User: What surface does this nanobody cover on its target, an ANR family transcriptional regulator from Vibrio?

Target sequence: MNSRKKTYLELAQKAVREERRRDWLEAANFWLGASQNAYGINLEWSKVRFDFCCIRYGIRPSTFSTHYFQEKGIRSPFTRF

Starting nanobody: DVQLQASGGGSVQAGGSLRLSCVASQNIFDAFNMGWYRQVPGSQRERVALIVFDRTEYAGSVEGRFTISRDNAKNSIYLQMNNLKPEDSAVYYCRAVINREYWGQGTQVTVSS

Predicted structure:
Amino acid sequence: MNSRKKTYLELAQKAVREERRRDWLEAANFWLGASQNAYGINLEWSKVRFDFCCIRYGIRPSTFSTHYFQEKGIRSPFTRF
Amino acid sequence: DVQLQASGGGSVQAGGSLRLSCVASQNIFDAFNMGWYRQVPGSQRERVALIVFDRTEYAGSVEGRFTISRDNAKNSIYLQMNNLKPEDSAVYYCRAVINREYWGQGTQVTVSS
């Protein structure tokens, strides 16, 4: 198993644990990290879970974040996907 | 990689104040979140204060006493700690989540009664 896939699995497992604890921000943090180490279906899944966790936490990561960050003069973290 | 350096800890008597600083080695304007955590030996790190986008959040035990802020021009975040209590004694760590989490080395805060 290559280093990136091992890292993906570790971060995804931590994200799932945080989802079960309903720590939506920490789950989102781990899904973000997982996505940086993912490709194919794992990339798509981690992005879906990141969005879900952000919404549960109270953030709209797609449409809202684009306008919000442009208004504040800050680059959106969601462009990392 | 991003390096975070925390400073500003020290010893104060209860009721006192300290201001912690955390300087990042690159700009942090696109961080998903940034914040301060603390840890007493033998315990897990606990969340103290967060900036998530433009919003701040605090642990209940510090709300009203601590204020987190950032200065993007200086690549820095701060924690103003007022009315300190002995139970606030811990090593304080700054954290930034950008492409992944990054941690500072920590700064010791000791509050004596």
């Amino acid at each position: 198993m290559n280093s990136r896939k091992k890292t993906y699995l570790e971060l995804a497992q931590k994200a799932v644990r945080e989802e079960r604890r309903r720590d939506w921000l920490e789950a989102a943090n781990f899904w973000l990290g997982a996505s940086q180490n993912a490709y194919g279906i794992n990339l798509e899944w981690s992005k879906v879970r990141f969005d879900f966790c952000c919404i549960r936490y109270g953030i709209r990561p797609s449409t809202f974040s684009t306008h919000y960050f442009q208004e504040k003069g800050i680059r959106s973290p969601f462009t990392r996907f | 990689d991003v390096q975070l350096q925390a400073s500003g800890g020290g010893s104060v008597q209860a009721g006192g104040s300290l201001r912690l600083s955390c300087v990042a080695s690159q700009n942090i304007f696109d961080a998903f979140n940034m914040g301060w955590y603390r840890q007493v030996p033998g315990s897990q790190r606990e969340r103290v204060a967060l900036i998530v986008f433009d919003r701040t959040e605090y642990a209940g035990s510090v709300e009203g006493r601590f204020t987190i802020s950032r200065d993007n021009a200086k690549n820095s975040i701060y924690l103003q700690m007022n009315n300190l209590k002995p139970e606030d004694s811990a090593v304080y760590y700054c954290r930034a989540v950008i492409n992944r989490e990054y941690w500072g080395q920590g700064t010791q805060v000791t509050v004596s009664s």

Model: It covers a mostly helical face, where target L25, L32, F50, Y57 and I59 form a hydrophobic patch bordered by acidic D23 and E26, polar N29 and Q36, and a loop carrying I74 and R75. Every structure and binding outcome here is a computational prediction, not a measurement. Each round alters the template, meaning the best nanobody so far.

User: What does F29E+E101I do?

Model: Predicted binding is stronger, and both swaps enter the template. In CDR3, binder E101 only grazes target F30, whereas I101 rests against target N29 and F30. In CDR1, F29E gives up a contact with target I74. A nonpolar side chain beside an aromatic ring plausibly outweighs that loss, though neither swap is tested alone.

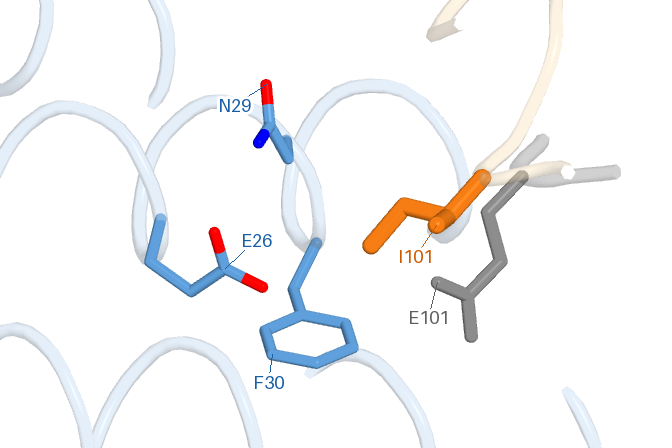
E101I beside target E26, N29 and F30, with the old side chain gray, the new one orange and target residues blue. In every panel, a dashed line is a polar contact in that particular model; some don't hold up in repeat predictions, and the text doesn't count them.

User: And D30N+V52I?

Model: The modelled interaction gets stronger, so this becomes the template. Binder D30 sits near the similarly charged target E71, while neutral N30 lies against target I74. In CDR2, V52 touches target I59, and the larger I52 also reaches target Y57. Less repulsion and fuller packing may both help, despite a lost salt bridge between binder R47 and target D23.

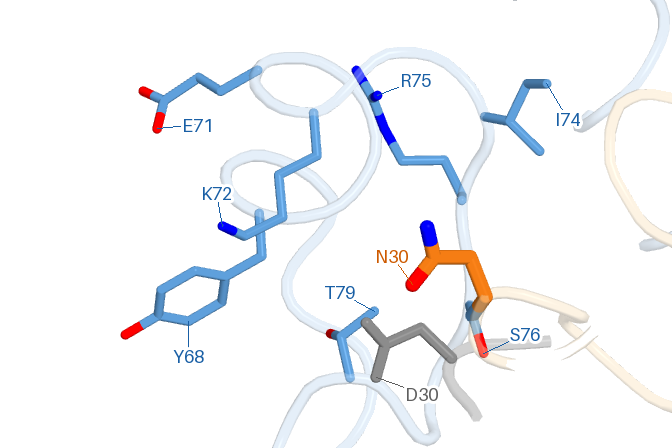
D30N near target E71, I74 and R75.

User: How does N30R+N33F fare?

Model: It is predicted to be harmful, and the template stays. Binder R30 hydrogen bonds to target Q36 and the R75 backbone, but brings its positive charge near that arginine. Binder N33 trades its hydrogen bond to target N29 for phenylalanine packing in the hydrophobic patch. The nanobody shifts, and its F32 leaves target L25, A28 and F50 for F69 and I74, suggesting that the neighboring rings compete for one site.

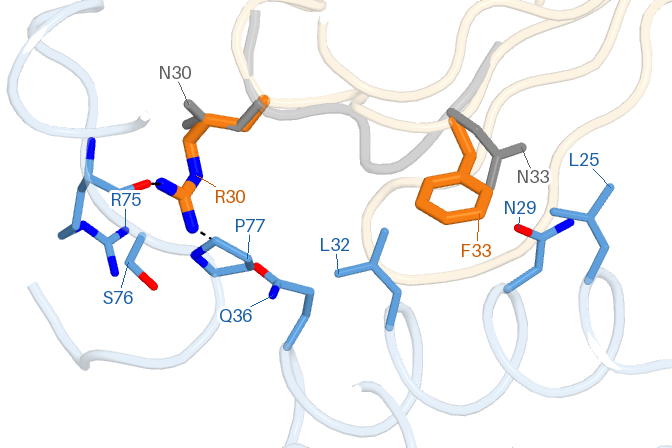
N30R+N33F with target L25, N29, Q36 and R75.

User: What about N30Y+L50R+I98V?

Model: Predicted binding is much weaker. In the template, N30 touches target I74, L50 in CDR2 touches target L25, and I98 in CDR3 brushes target L32 and I74. The variant has no reliable placement, so its contacts cannot explain the result. Putting a charge against target L25 is one possible cost.

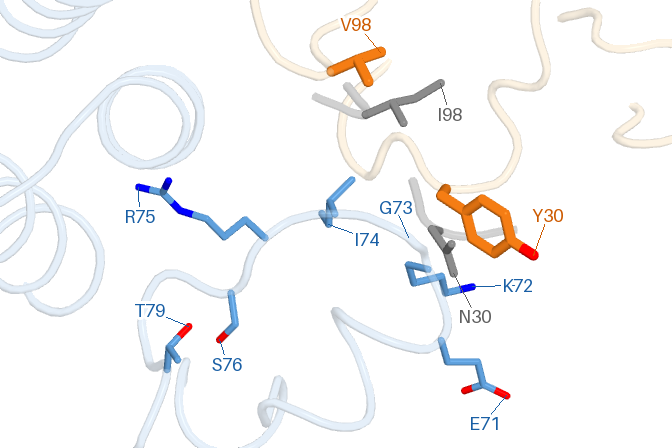
N30Y+I98V near target E71, I74 and R75.

User: What happens with I52M+V97H?

Model: The modelled interaction gets far weaker, and the binding geometry becomes uncertain. Template I52 meets target Y57 and I59, while V97 in CDR3 meets target N29. Flexible methionine and bulkier, polar histidine may fit these places less well than branched aliphatic side chains.

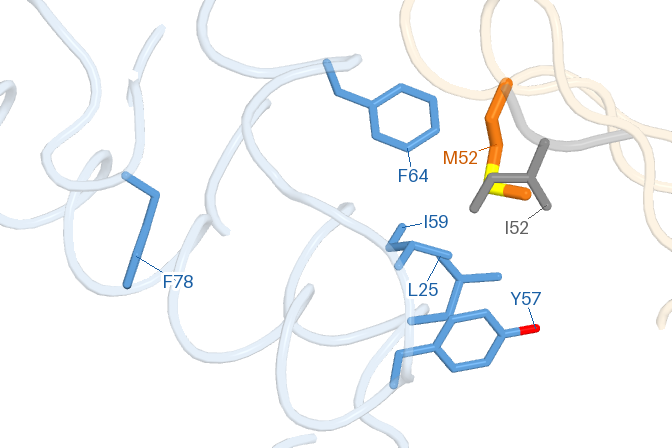
I52M beside target L25, Y57 and I59.

User: And F53Y+N99I?

Model: This pair is predicted to be very harmful. Binder F53 in CDR2 nestles among target I59, T63, F64 and F69, but Y53 keeps only F64. In CDR3, I99 preserves the packing of N99 against target Q36 and adds a backbone hydrogen bond with target G33. The nanobody moves, with its I52 replacing L50 against target L25. The added hydroxyl may suit the largely nonpolar site poorly.

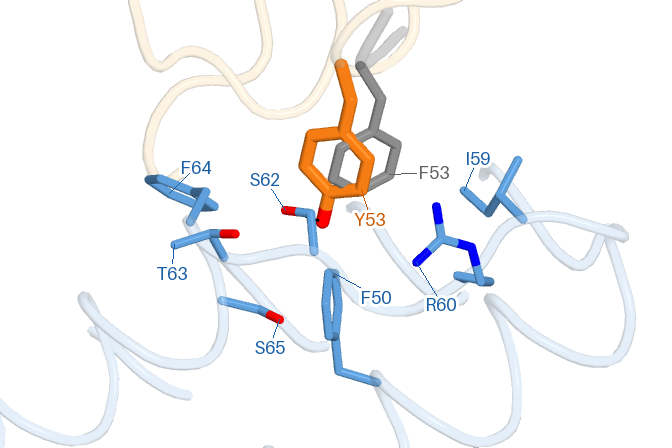
F53Y among target I59, T63 and F64.

User: What comes of F32S+D54I?

Model: Much weaker binding is predicted, with no dependable bound arrangement. Template F32 sits centrally against target L25, A28, N29, L32, F50 and C54, whereas binder D54 in CDR2 has no consistent partner. Small, polar serine cannot fill the ring's space, which seems the likelier cause.

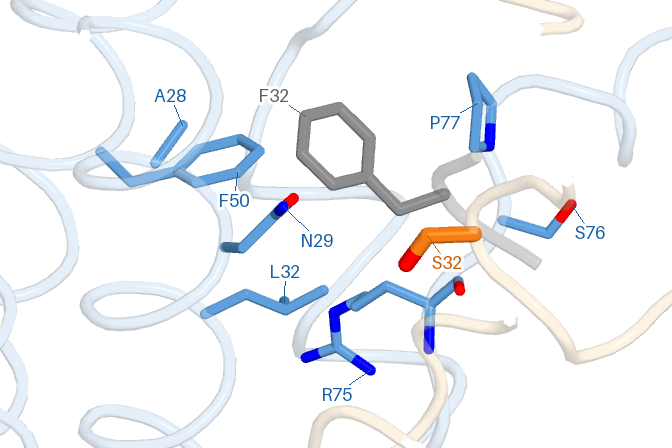
F32S beside target A28, N29, L32 and F50.

User: How about R95Y+N99L?

Model: The modelled interaction weakens sharply. Binder R95 in CDR3 forms a salt bridge with target E26, while Y95 finds no lasting contact. Binder L99 still lies against target Q36, as N99 does. Elsewhere, binder R47 gains a bridge to target D23 and packing with L25, and binder F53 loses target T63. Removing the charge pair at position 95 probably matters most.

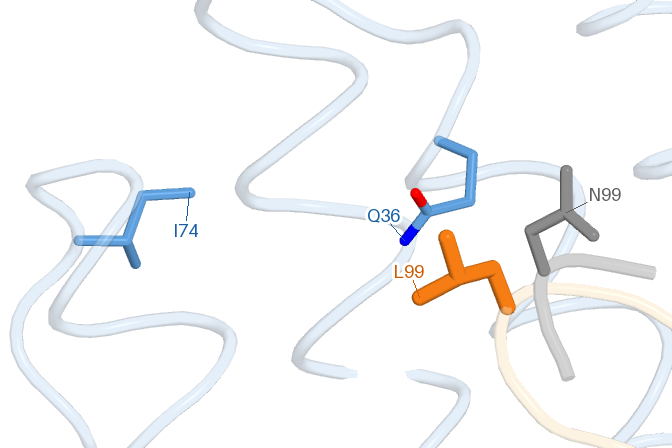
N99L with target Q36 and I74.

User: What does A31L+R55Y give?

Model: Predicted binding is far weaker, and the nanobody cannot be placed with confidence. Template A31 in CDR1 has no stable target contact, while R55 in CDR2 hydrogen bonds to the backbone of target G58. Tyrosine might lose that bond, or leucine might crowd CDR1, but the cause is unresolved.

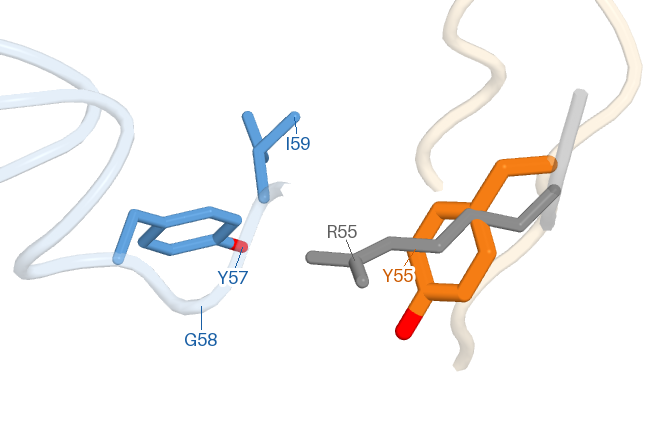
R55Y near target Y57, G58 and I59.

User: And N30S+D54F?

Model: Together they are predicted to be very harmful, leaving no trustworthy pose. Template N30 touches target I74, and D54 makes no regular contact, so the interface explains little. Asparagine and aspartate often support turns, and either swap could alter a loop's shape.

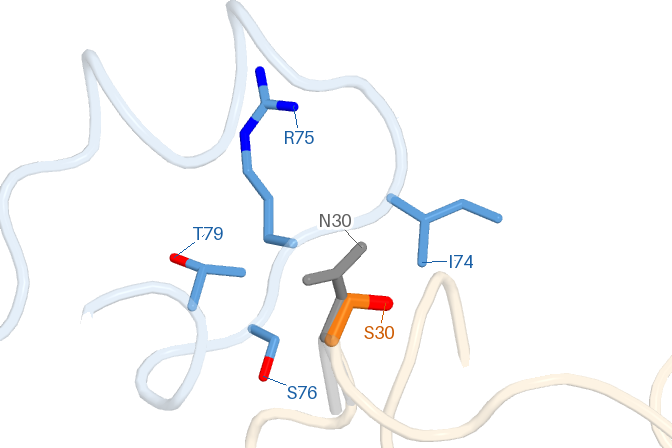
N30S beside target I74, R75 and S76.

User: What is the outcome of N30E+F32L?

Model: The modelled interaction gets much weaker, with no settled placement. Leucine keeps binder position 32 hydrophobic but lacks the broad ring that covers the patch around target L32 and F50. Glutamate replaces the neutral N30 beside target I74 and could restore repulsion from target E71. Either could contribute.

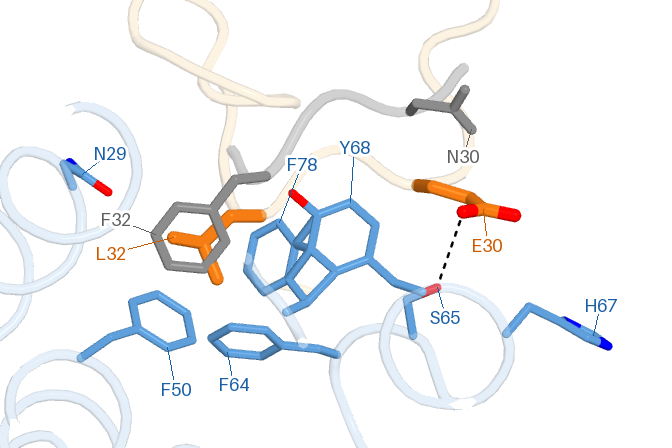
N30E+F32L with target N29, F50, Y68 and F78.

User: What about A31L+I51D+F53V?

Model: Predicted binding is far weaker, and the variant's position is unclear. Valine is probably too short to replace binder F53 against target I59, T63, F64 and F69. Neither binder A31 nor I51 steadily touches the target, though aspartate at 51 could disturb the fold beneath CDR2.

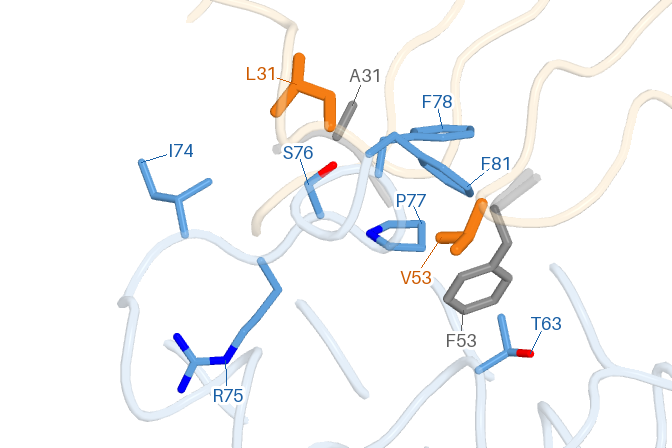
A31L+F53V with target T63, I74, P77 and F78.

User: How does F32W+I98L+R100N do?

Model: It is predicted to be helpful, and all three swaps join the template. Compared with F32, binder W32 keeps target L25, L32 and F50, gives up A28, N29 and C54, and reaches I59, F69, P77 and F78. Binder position 98 stays peripheral, skimming target L32 and now P77 in place of I74. N100 grazes target G33, where R100 has no steady partner.

Elsewhere, binder E29 meets target I74, and binder N30 and Y37 gain hydrogen bonds to the target's R75 backbone and E26, respectively. The larger ring plausibly links the helical patch to the loop, although its contribution is not isolated.

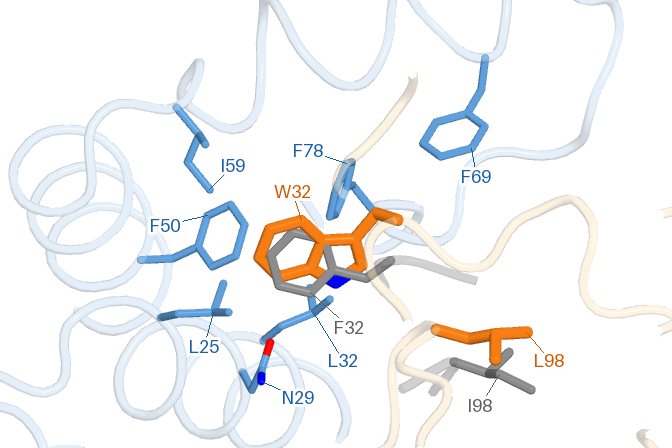
F32W+I98L among target L25, L32, F50, F69 and F78.

User: And F53R+N100S?

Model: The modelled interaction becomes far weaker and lacks a reliable geometry. In this template, F53 lies against target S65, Y68, F69 and F78, an aromatic cluster that probably accommodates charged arginine poorly. Binder N100 has only its glancing contact with target G33 to lose.

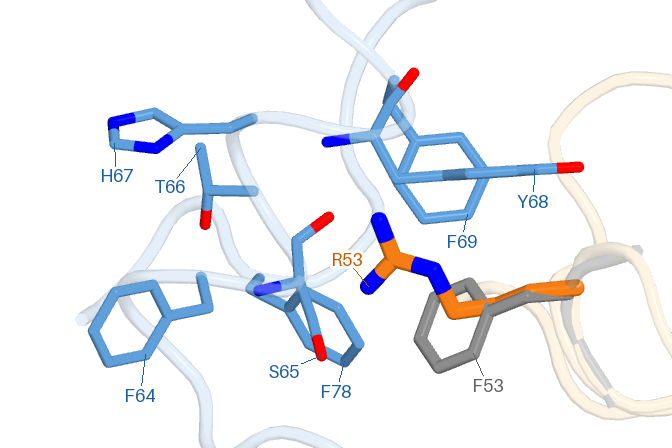
F53R beside target S65, Y68, F69 and F78.

User: What follows from N30I+R95H?

Model: Predicted binding is much weaker. Binder I30 touches target I74, but the hydrogen bond from N30 to the target R75 backbone is gone. Binder H95 merely brushes target N29, in place of the salt bridge to target E26. The nanobody shifts, and its E29, W32 and F53 lose target I74, P77 and F78, respectively. Both polar links may help hold it in position.

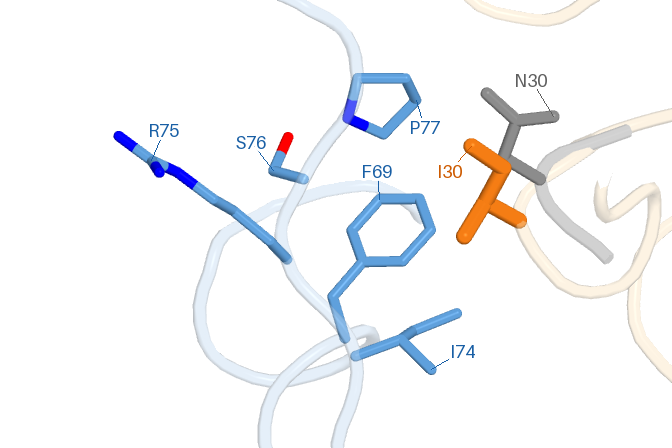
N30I near target I74, R75 and P77.

User: What does F53Y+E57P do?

Model: It is predicted to be very harmful. Binder Y53 keeps target F78 but exchanges S65, Y68 and F69 for F64. In CDR2, E57 packs against and hydrogen bonds to target Y57, whereas P57 touches target L25. As the pose changes, binder E29 and N30 lose their hold on the target loop, and W32 loses target L25. The hydroxyl, the missing hydrogen bond or proline's rigid backbone could each be responsible.

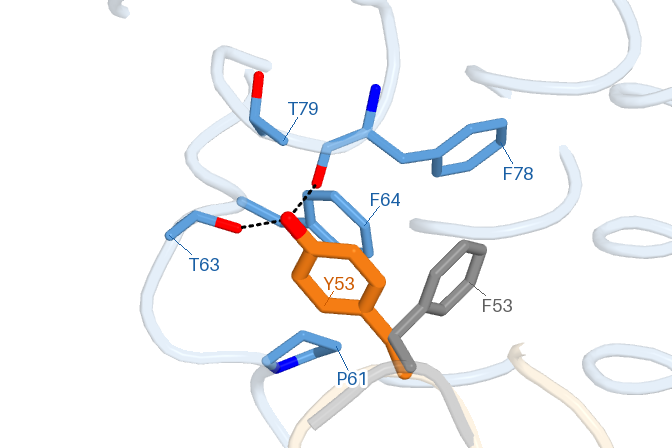
F53Y with target T63, F64 and F78.

User: Which design is best overall, and what does this target want?

Model: The best carries F29E+D30N+F32W+V52I+I98L+R100N+E101I. Its predicted binding is far stronger than that of the starting nanobody, and its interface is modelled with confidence.

Final nanobody: DVQLQASGGGSVQAGGSLRLSCVASQNIENAWNMGWYRQVPGSQRERVALIIFDRTEYAGSVEGRFTISRDNAKNSIYLQMNNLKPEDSAVYYCRAVLNNIYWGQGTQVTVSS

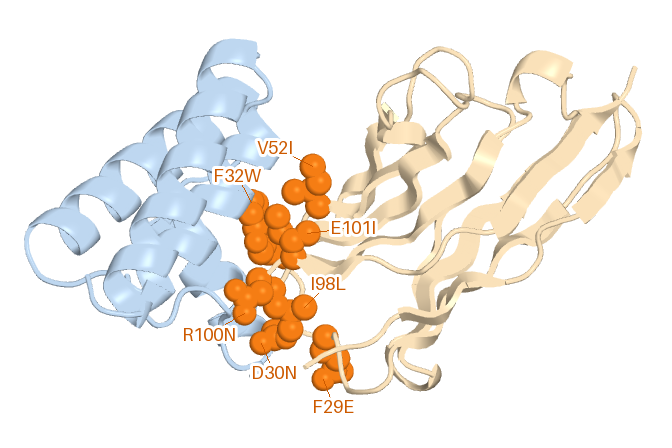
The final complex, with the target pale blue, the binder pale orange and side chains that differ from the start as orange spheres.

Because the swaps come in groups, preferences at single positions are inferences. The predictions favor an aromatic center, with binder W32 spanning the patch from target L25 to F78 and binder F53 against target Y68, F69 and F78. Aliphatic binder residues surround it: L50 on target L25, I52 on Y57 and I59, V97 on N29, and I101 on N29 and F30.

At the rim, they favor positive binder R95 and framework R47 facing the target's acidic D23 and E26 edge, and neutral N30 bonding to the target R75 backbone. Binder N33, Y37, E57 and N99 supply hydrogen bonds to target N29, E26, Y57 and Q36, respectively.

In the binder, the predictions argue against shrinking position 32, adding a competing ring at 33, replacing F53 even with tyrosine, placing a charge at 30 or 50, or giving up the R95 salt bridge.